The target is a RelE/StbE family mRNA interferase toxin from a type II toxin-antitoxin system of Hyphomicrobiales: MPTRTRTAVYPCATSGKSSALNISFTADALADLENIHGFISEHDRQSAQNTIARILQSIAMLEQFPLIGRPGRVRSTRELTIPGLPYFAVYRIASETEVDVIGVLHTRMIYPRQDH

The starting binder is an antibody Fv: VH: DVQLQESGPSLVKPSQTLSLTCSVTGDSVANRSLSWIRKFPGNRLEYMGYVNTDGNPIYNPSLKSRISITRDTSKNQYYLDLNSVTTEDTATYYCANRSLAYWGQGTLVTVSA VL: DIVLTQSPATLSVTPGNSVSLSCRASQSVLGFLHWYQQKSHESPRLLIKAASMLVSGIPSRFSGSGSGTDFTLSINSVETEDFGMYFCQQSYTEPFTFGGGTKLEIK

Predicted starting complex, target first:
């Protein structure tokens, strides 16, 4: 189980809307995004930027639709497949106002995480 | 509609404590976590810190010895105390939700002898 | 702390022309870079979140791009209501920080 400390925050989709949830990213989720960006950037920086943008756009749906992901392999988590990319986001509905993204993984990676 | 409103004195003397209140109305899940930001003369913005839903604050280290952010959830109010102010603390003070998507009107606080 | 450097400090433009505003971060913020507009006597208004996502209700002449350390806010065909201050803000790591701002003014 990730023990995470949140280090990043997304603004709500619209100002003044009381139903939208805040989206936070744990240190593990940020490291995952950094690794994805770094891996793709070795071959094409523009593709890396586009991939991160598409991942973040898909995650932004959780502001209004936190249940759109499927129940996750880890208890109390959900998983959101990123359309058109071989990635999924692992997240938790942390409260009535908060969604925590705890991972962004390639679909072929072993999950739950192993030591290494 | 969520509304944030800052209130407090507009004039504070050097060495005193600046104390402000942010009142939240219009039922919002976002009003469980609240940030304070200030804008100095010359248009420089500084994120001061926030208090999370558990009541635990996170402060900008530049202010950590002087700042206190607290709340009263029964009143749906949040508080900023800034100790030992100088004229350099003159600014417009804003409260906002944690993600800074929506902001109060701001209140100008002048620190002057 | 992550320093955000905005350039230019002031940008004079004739309405109808297009402009680009720059924000450069002292270290990578990935895509956690947001743009705000603040007109005189108003509170900041969120325009663009996550580098490139236009906020609902913001005119489509606004757009954002960039990732990592270099970000751009573009305004296609500036209108008179667009004059004011523009700030970038990072939410990648605490403390969150703002750029020094770009003043957009009529030429």
């Amino acid at each position: 189980m990730p023990t995470r400390t949140r280090t990043a925050v997304y603004p709500c989709a619209t100002s003044g809307k009381s139903s939208a949830l805040n989206i936070s990213f744990t240190a593990d989720a940020l490291a995952d995004l950094e690794n994805i960006h770094g891996f793709i950037s070795e071959h094409d920086r523009q593709s890396a930027q586009n991939t991160i943008a598409r991942i973040l756009q898909s995650i932004a749906m959780l502001e209004q639709f936190p249940l759109i992901g499927r129940p996750g392999r880890v208890r109390s988590t959900r998983e959101l497949t990123i359309p058109g990319l071989p990635y999924f986001a692992v997240y938790r509905i942390a409260s009535e106002t908060e969604v925590d993204v705890i991972g962004v993984l390639h679909t072929r990676m072993i999950y739950p995480r192993q030591d290494h | 509609d969520v509304q944030l409103q800052e209130s407090g004195p507009s004039l504070v003397k050097p060495s005193q404590t600046l104390s402000l209140t942010c009142s939240v109305t219009g039922d919002s899940v976002a009003n469980r976590s609240l940030s304070w930001i200030r804008k100095f003369p010359g248009n420089r913005l500084e994120y001061m810190g926030y208090v999370n839903t558990d009541g635990n604050p996170i402060y900008n280290p530049s202010l950590k010895s002087r700042i206190s952010i607290t709340r009263d959830t029964s009143k749906n109010q949040y508080y900023l105390d800034l100790n030992s102010v100088t004229t350099e603390d003159t600014a417009t003070y804003y409260c906002a939700n944690r993600s800074l998507a929506y902001w109060g009107q701001g209140t100008l606080v002048t620190v002057s002898a | 702390d992550i320093v955000l450097t905005q350039s230019p400090a002031t940008l004079s433009v004739t309405p109808g022309n297009s402009v680009s505003l720059s924000c450069r971060a002292s270290q990578s913020v990935l895509g956690f870079l947001h743009w705000y507009q603040q007109k005189s006597h108003e509170s900041p208004r969120l325009l663009i979140k996550a580098a490139s996502m236009l906020v609902s209700g913001i005119p489509s002449r606004f757009s954002g791009s960039g990732s990592g350390t270099d970000f751009t806010l573009s305004i296609n065909s500036v209108e008179t209501e667009d004059f004011g201050m523009y700030f970038c803000q990072q939410s990648y790591t605490e403390p969150f920080t703002f750029g020094g701002g770009t003043k957009l003014e009529i030429k």

The site combines a long target loop, roughly Val9 to Leu21, with nearby strands and a helical surface running from Leu30 to Glu63. Binder residues are labelled VH or VL, and numbering is sequential along each chain. All structures here, and all judgements that a mutation helps, harms or preserves binding, come from computation rather than measurement.

We begin with VL phenylalanine 32 to methionine. This CDR-L1 ring lies against target Ala8, Tyr10, Phe25, Leu30 and Leu33. Predicted binding strength is lower than for the parent sequence, meaning the best design so far. Methionine keeps only Ala8 and Phe25, so a flexible chain probably fills this hydrophobic patch less well than a ring.

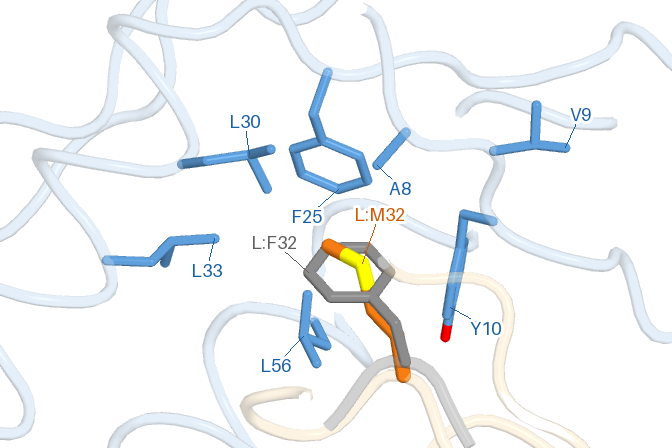
VL phenylalanine 32 (old side chain, gray) to methionine (new, orange), with target Tyr10, Phe25, Leu30 and Leu33 in blue. The close-ups each come from a single predicted structure, whose polar contacts are dashed; the text follows the consensus of the predictions, so the two can differ.

Next is VL tyrosine 92 to lysine, in CDR-L3. The tyrosine rests on target Leu30 and hydrogen-bonds to Glu34. The computed consequence is strengthened binding. Lysine forms a salt bridge with Glu34, suggesting that charge pairing outweighs the lost packing. Framework residues VL Gly66 and Ser67 also gain hydrogen bonds, to target Gln49 and His37 respectively. This mutant becomes the parent sequence.

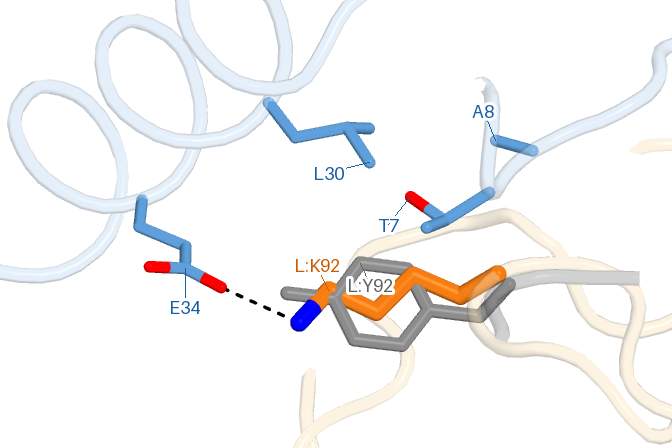
VL tyrosine 92 to lysine, near target Leu30 and Glu34.

In CDR-H3, VH serine 99 to leucine replaces a residue that touches target Pro11 and hydrogen-bonds to the Cys12 backbone. The mutation leaves the Fv a weaker predicted binder. Leucine spreads across target Val9 through Cys12 and Asn22 but loses the hydrogen bond. A purely hydrophobic group may suit this stretch of backbone poorly, despite its wider contact.

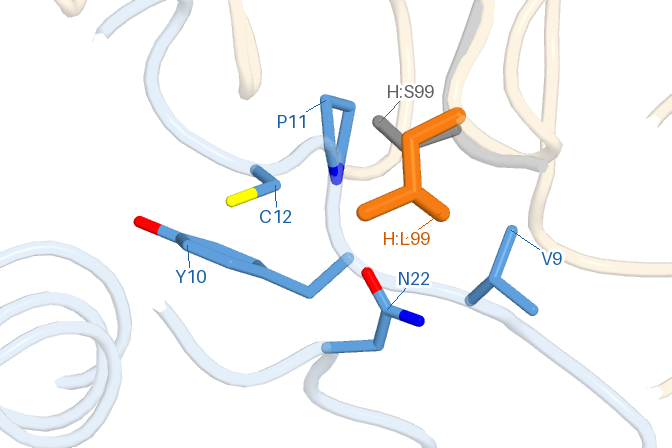
VH serine 99 to leucine, beside target Val9 through Cys12 and Asn22.

One mutant combines VH arginine 32 to threonine with VL methionine 53 to valine. The CDR-H1 arginine grazes target Ser18 through Ala20, while the CDR-L2 methionine lies on target Gln57 and Ala60. In the model, this mutant engages the target far less strongly than the parent sequence does. Threonine finds no stable contact, valine loses Ala60, and the VL Gly66 hydrogen bond disappears. Shorter reach may matter at either position, but the effects cannot be separated.

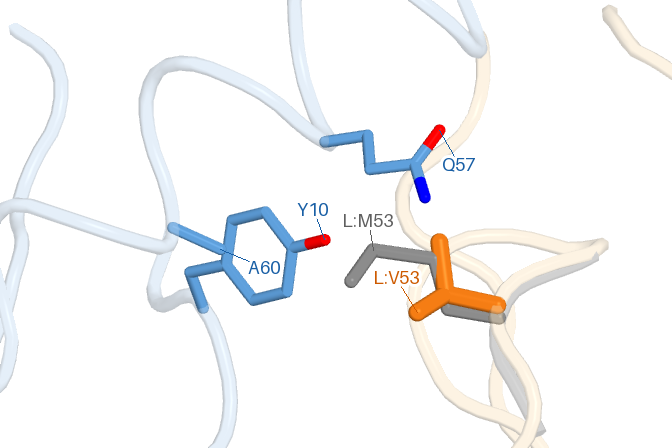
VL methionine 53 to valine, with target Tyr10, Gln57 and Ala60.

Now consider VL lysine 92 to serine, at the residue paired with target Glu34. With serine, the binder is expected to hold the target much less firmly. The small side chain only brushes target Thr7, Ala8 and Leu30. Tyrosine and lysine both reach Glu34, so leaving that acid without a partner is the likely cost.

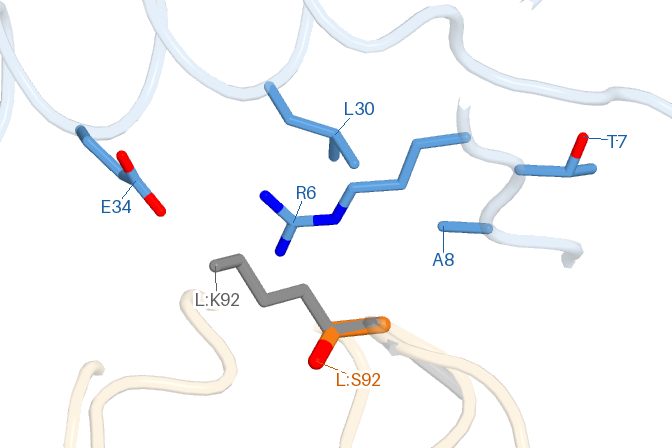
VL lysine 92 to serine, with target Thr7, Ala8, Leu30 and Glu34.

VH arginine 32 to proline alters the residue skimming target Ser18 through Ala20. The prediction is that this makes the Fv bind worse. Proline has no lasting contact, and other interactions vanish, including the salt bridge from VH Arg98 to target Glu98 and the hydrogen bond from VH Ser99 to target Cys12. Its constrained backbone may unsettle the neighbouring loop as well as its own.

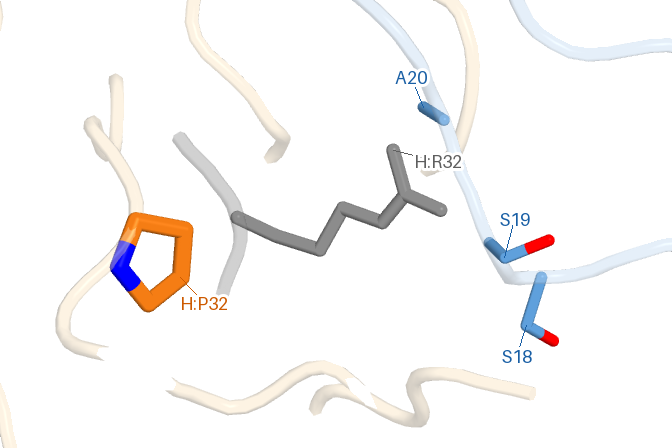
VH arginine 32 to proline, beside target Ser18, Ser19 and Ala20.

VH serine 99 to glutamate returns to the residue that meets target Pro11 and the Cys12 backbone. Modelled binding strength is higher than for the parent sequence. Glutamate lies along target Val9, Tyr10 and Pro11, and VH Asn31 gains contact with target Thr97. Since leucine also adds packing, length combined with a polar tip may be what helps, although no partner for the charge is evident. Glutamate is carried forward.

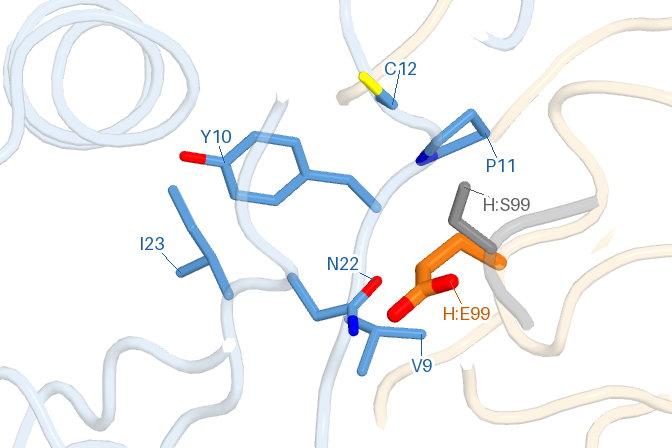
VH serine 99 to glutamate, with target Val9 through Cys12.

VL phenylalanine 32 to methionine comes up again in this new background, where the ring touches target Ala8, Tyr10, Phe25, Leu30, Leu33 and Leu56. The predicted consequence is weakened binding. Methionine retains just Phe25 and Leu30. The same result in two backgrounds supports the idea that this patch needs a broad side chain.

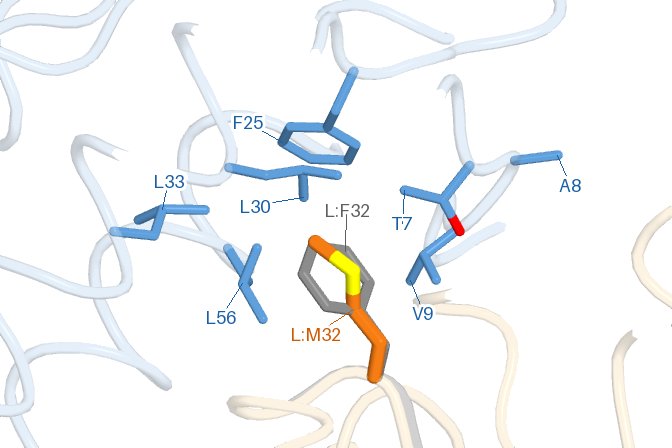
VL phenylalanine 32 to methionine, among target Phe25, Leu30, Leu33 and Leu56.

The next mutant pairs VH arginine 32 to lysine with VH alanine 101 to glycine. The arginine now hydrogen-bonds to the target backbone at Ser18 and Ala20, and the CDR-H3 alanine sits against target Pro11 and Cys12. By computation, the pair leaves the Fv a weaker binder. Both new residues make only glancing contact. Lysine keeps the charge but may be unable to copy arginine's hydrogen-bond geometry, though this mutant isolates neither mutation.

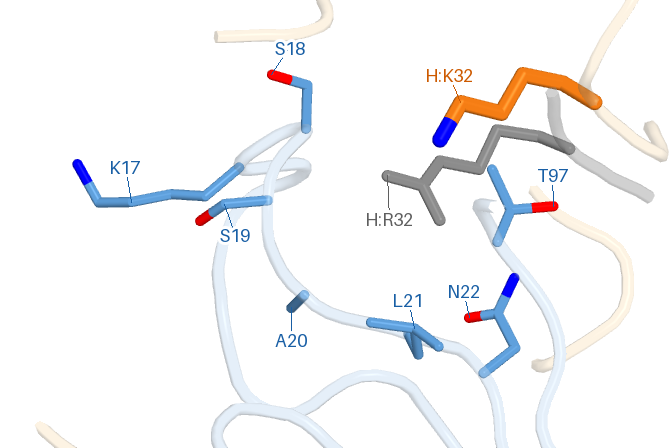
VH arginine 32 to lysine, alongside target Lys17 through Asn22.

VH alanine 101 to glycine then appears with VL leucine 30 to isoleucine. The alanine contacts target Pro11 and Cys12, and the CDR-L1 leucine contacts target Leu33, Glu34 and His37. This mutant is predicted to engage the target more strongly than the parent sequence does. Glycine makes no persistent contact, while isoleucine trades His37 for target Ile52, plausibly a better hydrophobic match. Neither can take sole credit, and both enter the parent sequence.

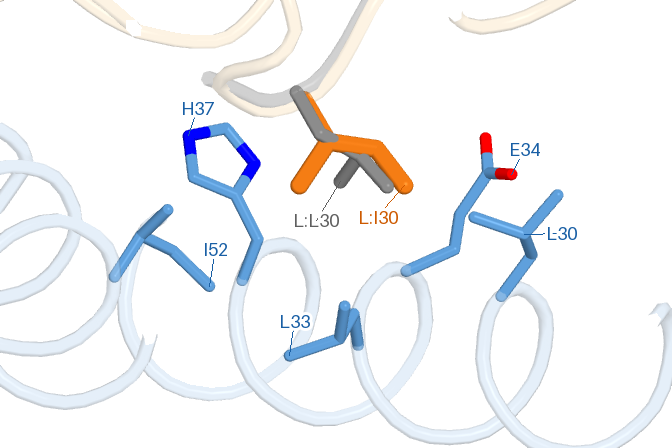
VL leucine 30 to isoleucine, with target Leu33, Glu34, His37 and Ile52.

Take VH glutamate 99 to lysine together with VL lysine 49 to tryptophan. The glutamate rests on target Pro11, and the framework lysine touches target Ala13 and forms a salt bridge with Glu63. With both mutations, the modelled binder holds the target less firmly. VH Lys99 takes over the Glu63 bridge, and tryptophan covers target Tyr10, Pro11 and Ala60. However, VH Val2 loses target Gly16 and Ser18, so local gains may come at the expense of fit elsewhere.

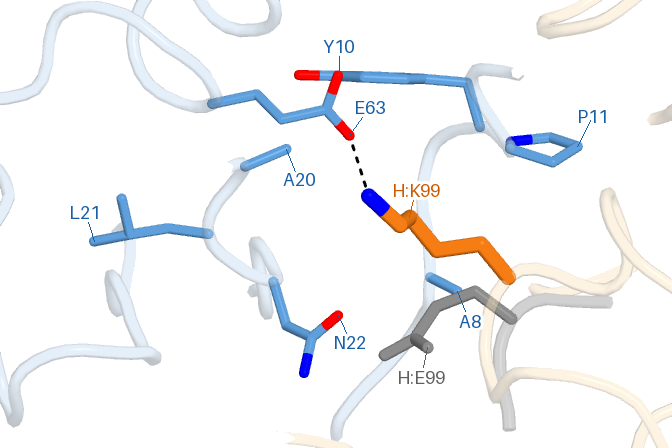
VH glutamate 99 to lysine, with target Tyr10, Pro11 and Glu63.

VL phenylalanine 32 to tyrosine adds a hydroxyl to the ring seated among target Phe25, Leu30, Leu33 and Leu56. This is computed to make the Fv bind far worse. Tyrosine keeps those neighbours and adds target Ala8 and Tyr10, so its contacts do not explain the drop. One possibility is the cost of burying a hydroxyl with no hydrogen-bond partner.

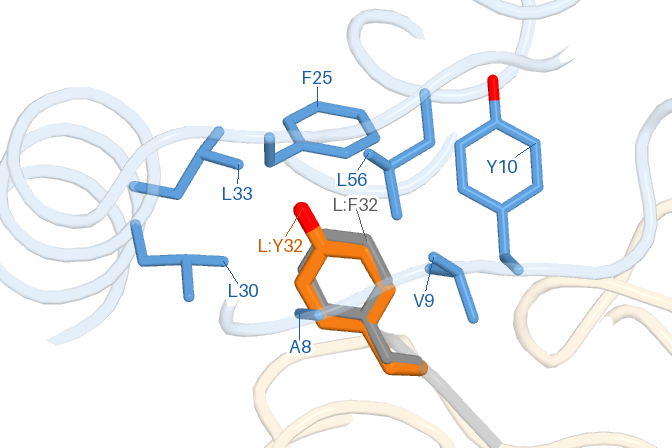
VL phenylalanine 32 to tyrosine, among target Tyr10, Phe25, Leu30, Leu33 and Leu56.

Another mutant joins VL isoleucine 30 to asparagine with VL serine 91 to tyrosine. The isoleucine lies against target Leu33, Glu34 and Ile52, while the serine just reaches target Tyr10. Predicted binding strength is far lower than for the parent sequence. The complex cannot be modelled reliably, so the new contacts are unknown. A polar amide on a hydrophobic surface, crowding by the new ring, or both could be responsible.

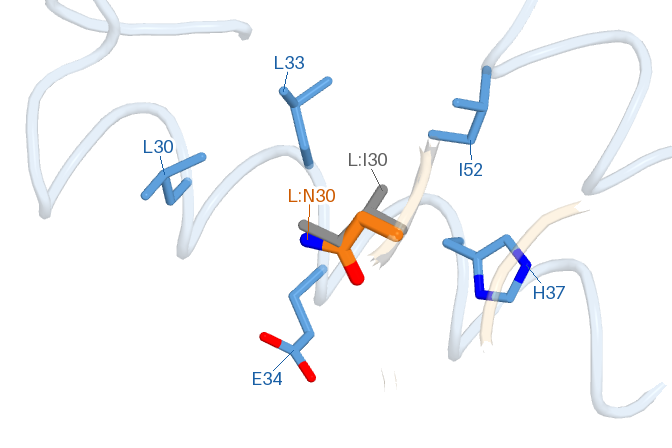
VL isoleucine 30 to asparagine, laid onto the parent's pose near target Leu33, Glu34 and Ile52.

VL lysine 49 to isoleucine changes the residue that touches target Ala13 and pairs with Glu63. The expected consequence is roughly preserved binding. Isoleucine settles against target Tyr10, Pro11 and Cys12, and this packing apparently offsets the lost salt bridge. The parent sequence keeps its lysine.

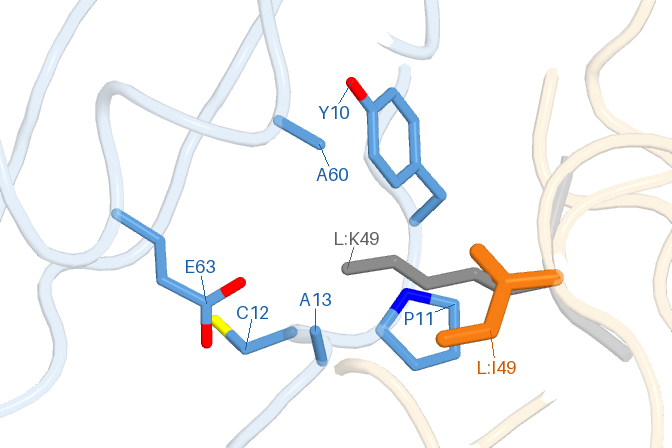
VL lysine 49 to isoleucine, with target Tyr10 through Ala13 and Glu63.

VH arginine 98 to glutamate reverses the charge of a CDR-H3 residue in light contact with target Val9 and Ser24. It leaves the Fv a weaker binder in the prediction. The new glutamate hydrogen-bonds to target Asn22 but sits close to the target's own Glu98, and repulsion probably outweighs that bond.

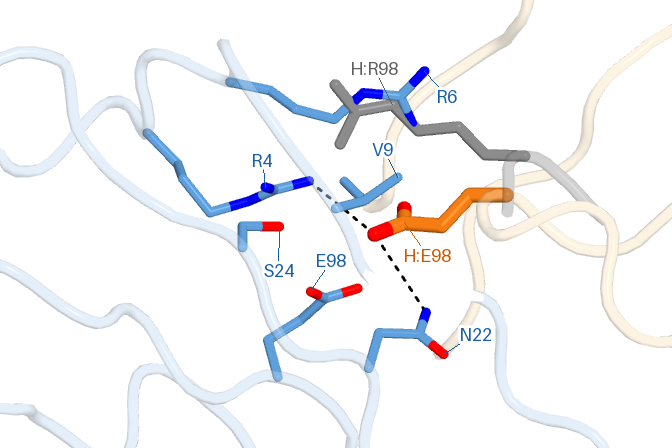
VH arginine 98 to glutamate, near target Asn22, Ser24 and Glu98.

The best design overall carries VH serine 99 to glutamate, VH alanine 101 to glycine, VL leucine 30 to isoleucine and VL tyrosine 92 to lysine. Its interface is modelled with confidence, and it is predicted to bind far better than the starting Fv.

Its sequence is: VH: DVQLQESGPSLVKPSQTLSLTCSVTGDSVANRSLSWIRKFPGNRLEYMGYVNTDGNPIYNPSLKSRISITRDTSKNQYYLDLNSVTTEDTATYYCANRELGYWGQGTLVTVSA VL: DIVLTQSPATLSVTPGNSVSLSCRASQSVIGFLHWYQQKSHESPRLLIKAASMLVSGIPSRFSGSGSGTDFTLSINSVETEDFGMYFCQQSKTEPFTFGGGTKLEIK

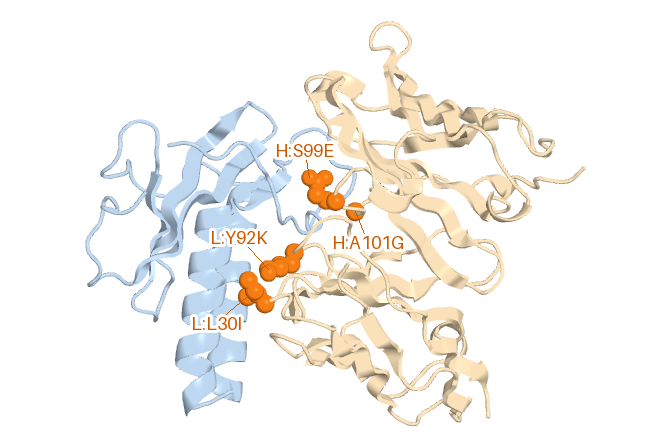
The whole final complex, with the target pale blue, the binder pale orange and the side chains that differ from the start as orange spheres.

On the helical surface of this target, the predictions favor hydrophobic residues from CDR-L1: phenylalanine at VL 32 against target Phe25, Leu30, Leu33 and Leu56, and isoleucine at VL 30, whose benefit is seen only alongside glycine at VH 101. They favor lysine at VL 92 near target Glu34, although that salt bridge is not among the final model's main contacts. VL 49 accepts either a charged lysine or a hydrophobic isoleucine, and VL Met53 covers target Gln57 and Ala60.

Along the target loop, they favor glutamate at VH 99 beside Pro11, and arginine at VH 32, which ends up hydrogen-bonded to the backbone of target Lys17, Ser18 and Ala20. They argue against methionine or tyrosine at VL 32, serine at VL 92, proline at VH 32, leucine at VH 99, and an acid at VH 98 facing target Glu98.